Scientist: A tyrosine sits on a target strand whose backbone edge is open for pairing. It belongs to a DNA/RNA non-specific endonuclease/pyrophosphatase/phosphodiesterase domain-containing protein from Nymphalidae, and we have a 64-residue minibinder against it.

Target: MCAIVINDFGAVRRRALHSKATLQVYTGGVGVLALPDASSLDKELYLSVDENNNGIVPVPLYMFKVVYEPSTKSAAVFITINSSHFNSTMTDRLTFCDDICDSKQYSWLRWRSNDGTHSFCCSYEDFVKKYDVIPKLNVERLFY

Starting binder: MKFSKEQREGLVDFLEFLLENDPEKMKELKAIRDDPEELLAIFDKVTIKKKPGEYIYKSEIKVN

Backbone model:
């Protein structure tokens, strides 16, 4: 029951490592993954618990990278929904921004060939409306 | 503190994701990956907590 999906971000890592400019990368997790138990009730999942079985580190619902290029004031947010449990109806509901990765500018991602996971991309502005979790960045355009 | 094998592996995977651009921290993680208490300690050390469930690691990739 390992729900951490890291292979989806390989293309982002390769793009960032071949950059000709300095990049700031914020990597993280947000939300709490909850899956139905035997009673069909959603149960929050944790990567660690305390002595009283209280959750300490949740399994994140979303894993993300914010890539920011200060020299051009450009950013993009690359997000994976952290479970293959969800059908397309649920993944549509969980996609909380207009998915900018459908454009030809992101053909380097090969995002749409991922098995058992759903990934999408947000503008910086759309991401921070949902999750205010990184420092304020001066963003004027999309990173691609 | 009780960690299932699955929880420990998940925490290692999440840490590897967070630390992929930090080879020194990645080496530290590799050395302790079988120790649940050390894994939680490194997680707390390297992450910025905004509130429960929101964990961030900042890295910088410089031009060579």
């Amino acid at each position: 029951m390992c729900a951490i999906v890291i292979n989806d971000f390989g293309a982002v890592r390769r793009r960032a490592l071949h950059s000709k400019a300095t990049l700031q990368v914020y990597t993280g997790g947000v939300g709490v993954l909850a899956l139905p138990d035997a009673s069909s009730l959603d149960k929050e999942l944790y990567l660690s618990v305390d002595e009283n079985n209280n959750g300490i580190v949740p399994v994140p619902l979303y894993m993300f990278k914010v890539v920011y290029e200060p020299s051009t004031k450009s950013a993009a947010v690359f997000i994976t929904i952290n479970s293959s449990h969800f059908n397309s109806t649920m993944t549509d509901r969980l996609t909380f921004c207009d998915d900018i990765c459908d454009s030809k500018q992101y053909s380097w991602l090969r995002w749409r060939s991922n098995d058992g996971t759903h990934s999408f991309c947000c503008s910086y502005e759309d991401f921070v409306k949902k999750y205010d979790v990184i420092p304020k960045l001066n963003v004027e355009r999309l990173f691609y | 503190m009780k960690f299932s094998k699955e929880q420990r592996e998940g925490l290692v995977d999440f840490l590897e994701f967070l630390l992929e651009n930090d080879p020194e921290k990645m080496k530290e993680l590799k050395a302790i990956r079988d120790d649940p208490e050390e894994l939680l300690a490194i997680f707390d050390k390297v992450t910025i907590k905004k509130k429960p469930g929101e964990y961030i690691y900042k890295s910088e990739i410089k031009v060579n």

How do they meet?

Colleague: Binder residues 55 to 61 pair with that strand, which carries target Tyr26, while the binder's first helix lays Phe14 and Phe17 against target Met63 and its neighbours. All structures and outcomes here are computed predictions about the interface, not measurements.

Scientist: What does round one's I61Y do, in the binder's strand?

Colleague: It is predicted to be neutral. Tyrosine keeps isoleucine's backbone pairing with target Leu23 and its packing on Ala16 and Leu17, and also reaches Val25. The ring seems to fit without adding much, so the start remains the running best.

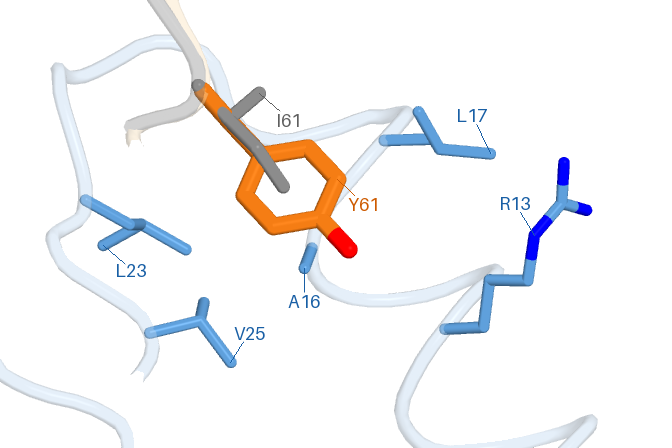
I61Y near target Ala16, Leu17 and Val25, with the old side chain gray, the new one orange and target residues blue. Throughout, dashed lines are the polar contacts of just the one model drawn; some don't hold up in repeat predictions, and the text doesn't count them.

Scientist: And E54K, in the loop before that strand?

Colleague: Predicted affinity decreases sharply, and no reliable pose emerges. Binder Glu54 lies against target Val30 and Val133. Reversing its charge may disturb the loop, but those nonpolar contacts don't explain the loss.

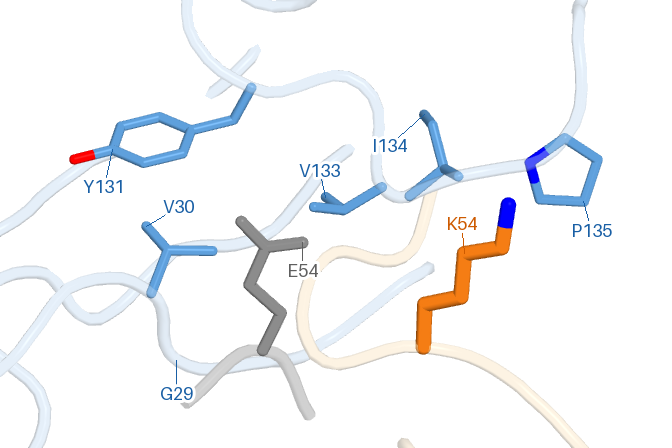
E54K laid onto the earlier pose, near target Val30 and Val133.

Scientist: Round three combines E6A in the first helix with E54S and I61M.

Colleague: That is expected to be a much weaker binder. Binder Ala6 gives up glutamate's hydrogen bond to the target Met1 backbone and touches His85 instead, while Ser54 only grazes target Gly29 and Val30. Binder Met61 turns toward target Phe9, Val12 and Arg13, and binder Glu20 loses its Arg13 contacts. No single change can be blamed.

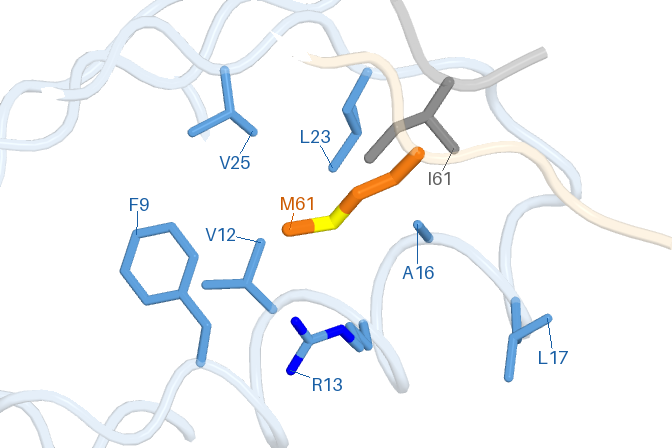
I61M among target Phe9, Val12, Arg13, Leu23 and Val25.

Scientist: What about E20Y, after the first helix, with Y55S and I56W in the strand?

Colleague: Together they are predicted to be strongly deleterious, leaving no dependable pose. They remove a salt bridge to target Lys65, a ring resting on target Pro58, and an isoleucine nestled among target Tyr26, Phe64, Val133 and Ile134. Tryptophan may be too large there, though it isn't tested alone.

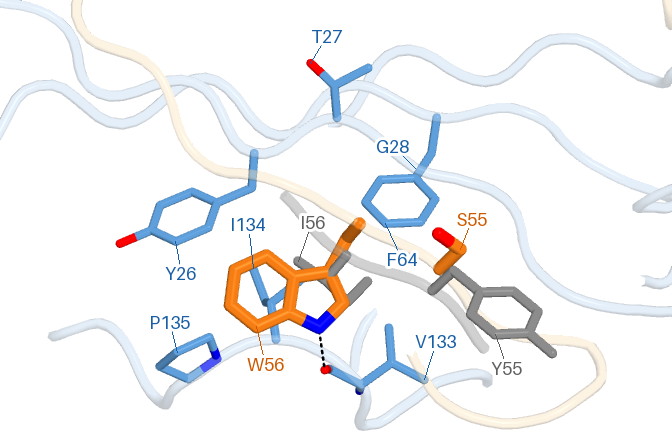
I56W and Y55S, with target Tyr26, Phe64, Val133 and Ile134.

Scientist: Round five brings E6D, L11K and K58L.

Colleague: Predicted affinity falls a long way, and the pose shifts. Binder Asp6 hydrogen-bonds to target His85 instead of Met1, and Leu58 keeps target Tyr26 but loses Gln24. Binder Lys11 puts a charge against target Leu47 where leucine offered a nonpolar match, which is one plausible cost.

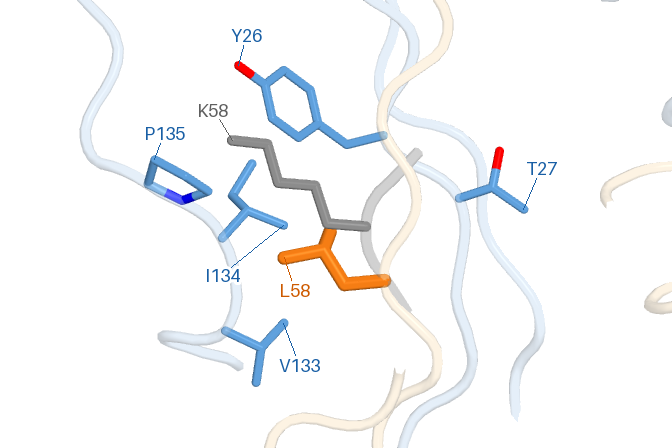
K58L near target Tyr26, with the old binder laid onto the new pose.

Scientist: How do E6F, I56M and E60I fare?

Colleague: A far weaker binder is expected. Binder Phe6 still touches target Met1 but cannot make the hydrogen bond, and Ile60 only brushes target Thr22. Binder Met56 reaches target Pro135 while leaving Phe64 and Ile134, so a flexible, unbranched chain may fill that hydrophobic pocket less well.

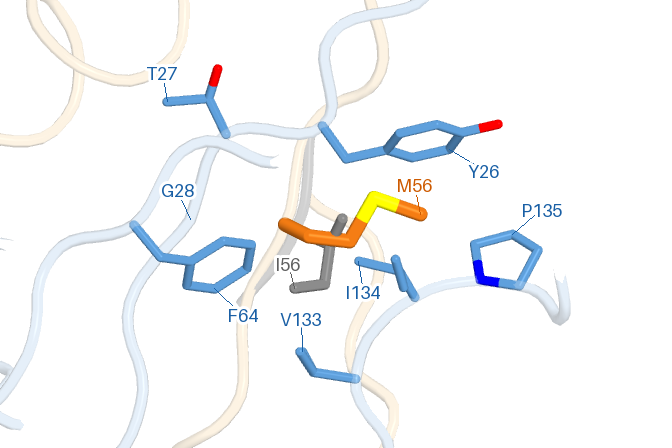
I56M beside target Tyr26, Phe64, Ile134 and Pro135.

Scientist: What about L18E alone, in the first helix?

Colleague: The change is predicted to be highly deleterious. Leucine rests on target Thr27, which glutamate hardly reaches. Binder Leu11 and Phe14 also lose target Leu47, and binder Phe17 loses target Phe9. That suggests the leucine helps seat the whole helix, a job a charged side chain does poorly.

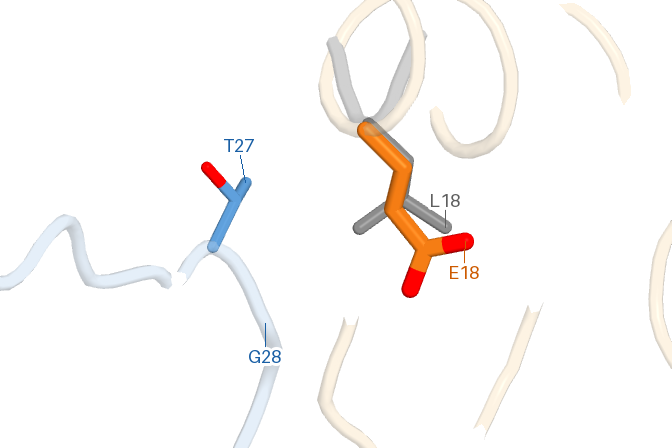
L18E beside target Thr27 and Gly28.

Scientist: Round eight is E20A.

Colleague: Predicted affinity decreases. Binder Glu20 forms a salt bridge with target Lys65, lies against Arg13 and hydrogen-bonds to it through the backbone. Alanine keeps no lasting contact. An acidic side chain appears to suit this positively charged patch.

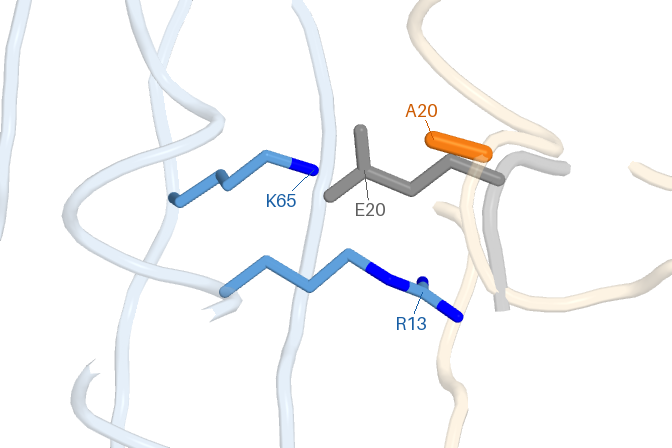
E20A near target Arg13 and Lys65.

Scientist: And Q7N and G10A in the first helix, with K58I?

Colleague: The set is predicted to be neutral. Binder Asn7 hydrogen-bonds to the backbone of target Leu47, where glutamine used Tyr46, so one polar anchor seems to replace another. Binder Ala10, like glycine, only skims the target, and Ile58 keeps target Tyr26 while losing Gln24. The start stays the running best.

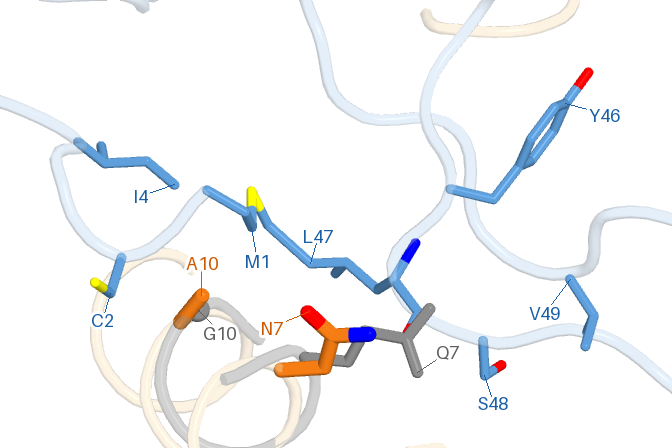
Q7N and G10A near target Cys2, Ile4, Tyr46 and Leu47.

Scientist: Round ten has Q7L, F17Y and Y55W.

Colleague: This is expected to be a weaker binder. Binder Leu7 touches target Ser48 but has no amide for hydrogen bonding. Binder Tyr17 gains a bond to the target Phe64 backbone yet loses Ile6, Phe9 and Gly28. Binder Trp55 still pairs with target Gly29, its ring moving from Pro58 to Gly28 and Pro60. The new bond apparently doesn't offset the losses.

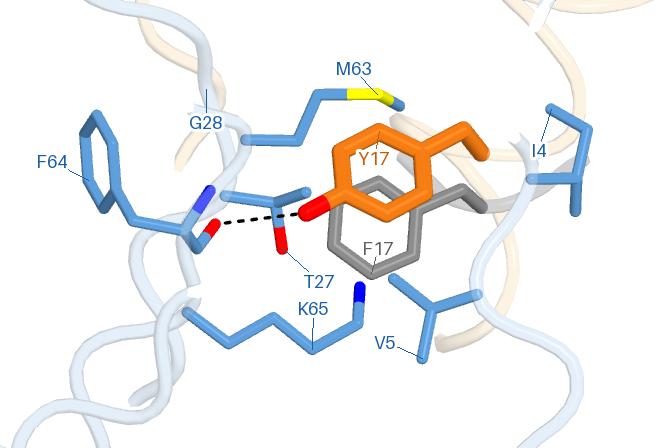
F17Y beside target Thr27, Met63, Phe64 and Lys65.

Scientist: What happens with L11F, F17H and Y55L?

Colleague: Predicted affinity drops steeply. Binder Phe11 moves from target Leu47 to Val57, while Leu55 keeps tyrosine's contacts with target Gly29 and Pro58. Binder His17 retains only target Thr27 and Met63. A smaller, more polar ring probably covers this patch poorly, but its effect isn't isolated.

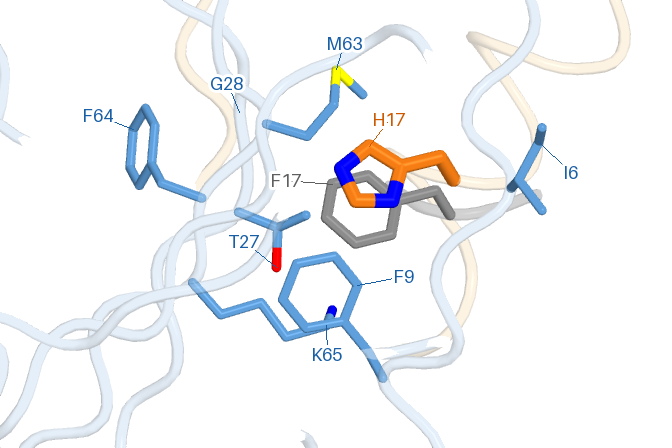
F17H among target Phe9, Thr27, Met63 and Lys65.

Scientist: Next come K2A, near the binder's N-terminus, L18Y and K58Q.

Colleague: They are predicted to be very deleterious, and the complex has no trustworthy pose. Binder Lys2 only grazes target Val49, whereas Leu18 sits on target Thr27 and Lys58 on Gln24 and Tyr26. Tyrosine might crowd the leucine's place, but without a pose that is a guess.

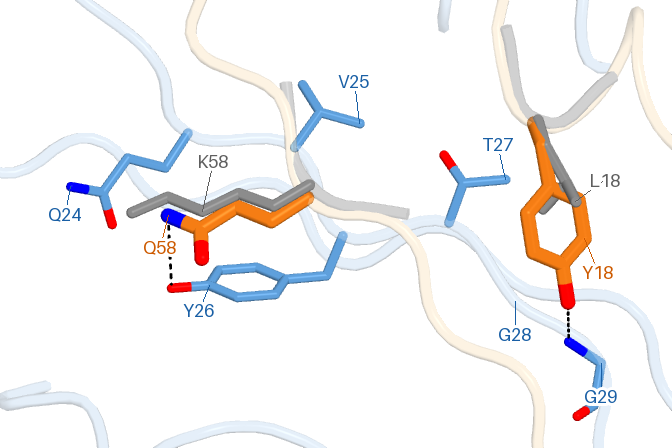
K58Q and L18Y, with target Gln24, Tyr26 and Thr27.

Scientist: What does L40M do, in the third helix?

Colleague: Predicted affinity is about the same. The side chain trades target Ile56 for neighbouring Val57, one nonpolar contact for another. The starting design is still the running best.

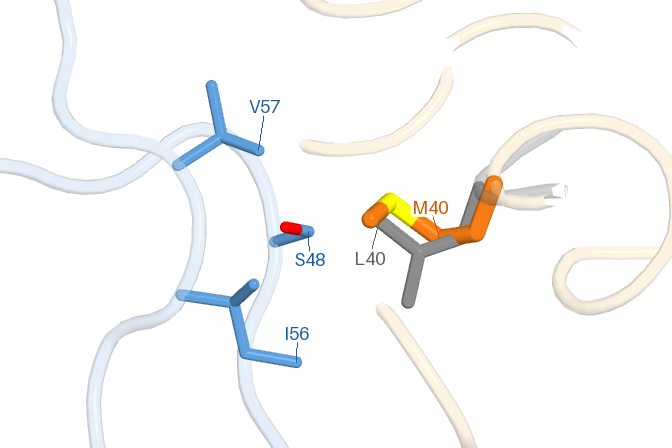
L40M near target Ile56 and Val57.

Scientist: Round fourteen combines S4N and V63P, near the binder's two ends, with I56L.

Colleague: This is expected to be a stronger binder, and it becomes the running best. Binder residue 4 has no persistent contact either way. Binder Leu56 keeps target Tyr26, Phe64, Val133 and Ile134, and Pro63 adds target Thr22 to valine's Lys20 and Ala21. Leucine may fit more comfortably, or proline may stiffen the tail, but the credit belongs to the set.

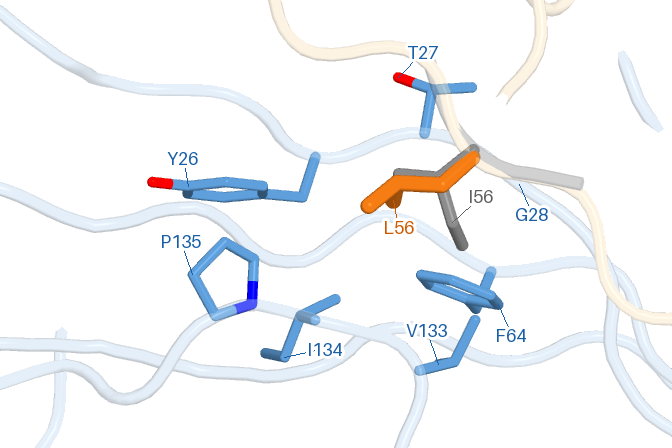
I56L among target Tyr26, Phe64, Val133 and Ile134.

Scientist: And M1S on top of those?

Colleague: It is predicted to be beneficial and joins the running best. Binder Met1 lies on target Ile56, whereas serine makes no stable contact. Elsewhere, binder Asn21 gains a hydrogen bond to target Arg13. Freeing the terminus may let the binder settle differently, though the local contacts don't explain the gain.

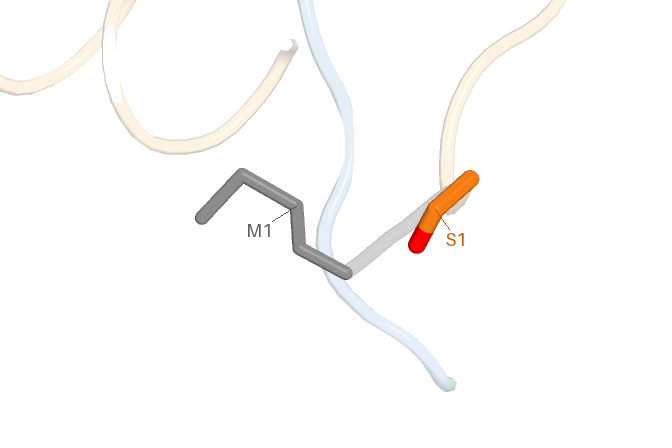
M1S, with the old binder laid onto the new pose and no target residue close enough to draw.

Scientist: What about K62E, just past the strand?

Colleague: Predicted affinity hardly moves. Glutamate packs against target Thr22 and hydrogen-bonds to it, where lysine only brushes it. A bond at the rim may gain little over bonding to water. The running best keeps lysine.

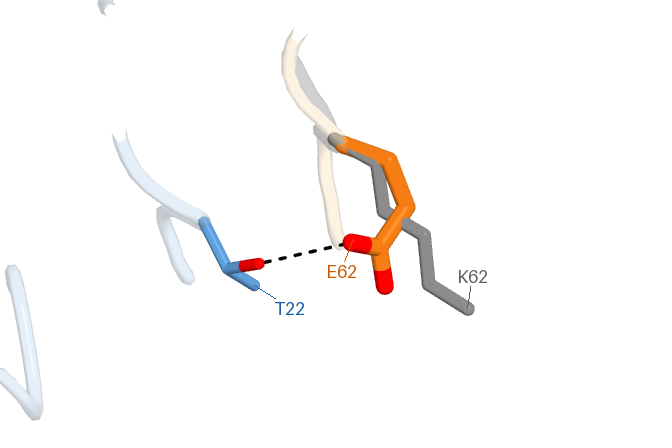
K62E beside target Thr22.

Scientist: Round seventeen has F14L, L18R and Y55M.

Colleague: The result is expected to be a much weaker binder. Binder Leu14 loses target Gly28 and picks up Ile4, and Arg18 scarcely meets target Thr27. Binder Met55 still pairs with target Gly29 but loses Val57 and tyrosine's hydrogen bond to the Pro58 backbone. Any could contribute, and the charge at position 18 recalls L18E.

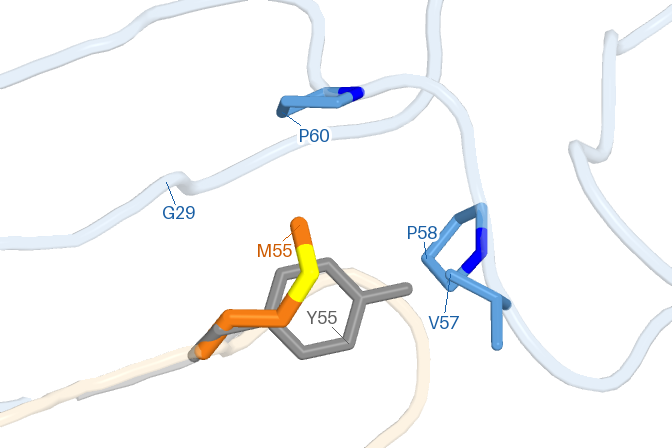
Y55M near target Gly29, Val57, Pro58 and Pro60.

Scientist: How about P52T, in the loop before the strand?

Colleague: It is predicted to be neutral and isn't kept. Proline only skims target Gly31, Val32 and Pro58, and threonine makes no regular contact. The hydrogen bonds from binder Asn21 to target Arg13 and binder Gly53 to target Val30 disappear, so neither looks essential.

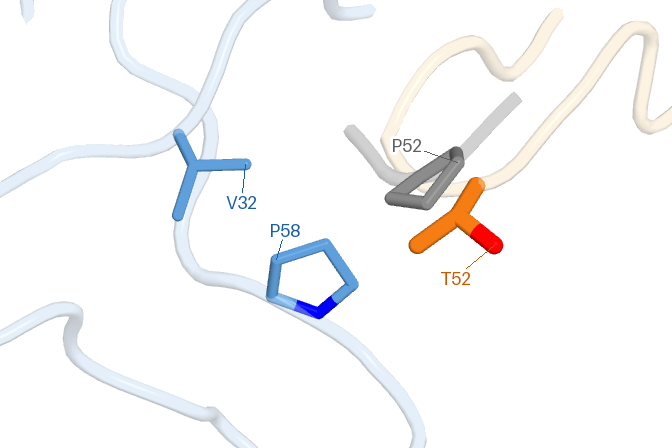
P52T near target Val32 and Pro58.

Scientist: And F3H, near the N-terminus?

Colleague: Predicted affinity is essentially unchanged, so phenylalanine stays. Histidine keeps the packing on target Ser48 and adds hydrogen bonds to it and to the Val49 backbone. This edge seems to accept either ring.

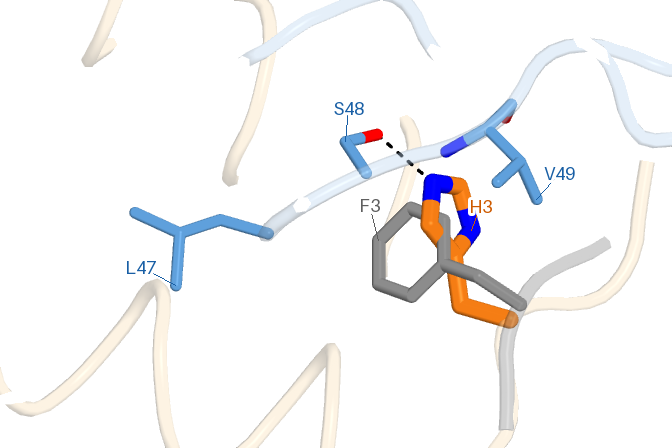
F3H beside target Leu47, Ser48 and Val49.

Scientist: Which design comes out best overall?

Colleague: The one carrying M1S, S4N, I56L and V63P. It is expected to be a much stronger binder than the start, and its interface is predicted with confidence.

Final binder: SKFNKEQREGLVDFLEFLLENDPEKMKELKAIRDDPEELLAIFDKVTIKKKPGEYLYKSEIKPN

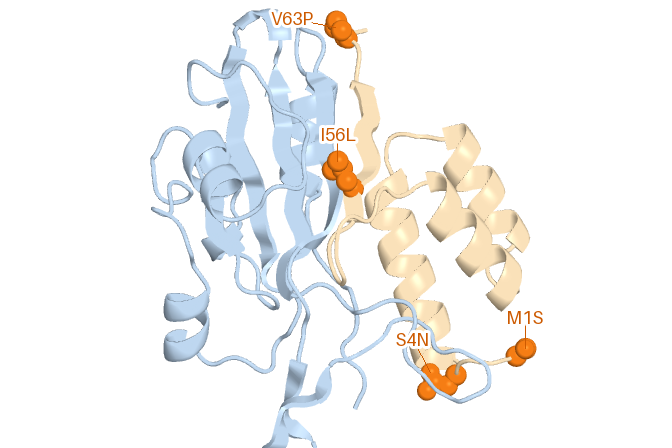
The final complex, with the target pale blue, the binder pale orange and side chains that differ from the start as orange spheres.

Scientist: So what does this target want?

Colleague: The predictions favor a binder strand paired with target Leu23, Val25, Thr27 and Gly29. On it, they favor a branched aliphatic residue at binder position 56, leucine in the best design, beside target Tyr26 and Phe64. Tyrosine suits position 55, and either isoleucine or tyrosine suits 61.

In the binder's first helix, they favor nonpolar Leu11, Phe14, Phe17 and Leu18 over target Leu47, Met63 and Thr27, with an amide at position 7 to reach the target backbone. Binder Glu20 supplies the acid facing target Lys65 and Arg13. At the binder's ends, they favor serine at position 1 and, as part of a set, asparagine at 4 and proline at 63.

They disfavor glutamate at binder position 18, lysine at 54 and alanine at 20. Replacing the phenylalanines at 14 and 17, or putting tryptophan or methionine at 56, also looks risky, though that evidence comes only from combined changes. Extra hydrogen bonds at the rim bring little predicted benefit.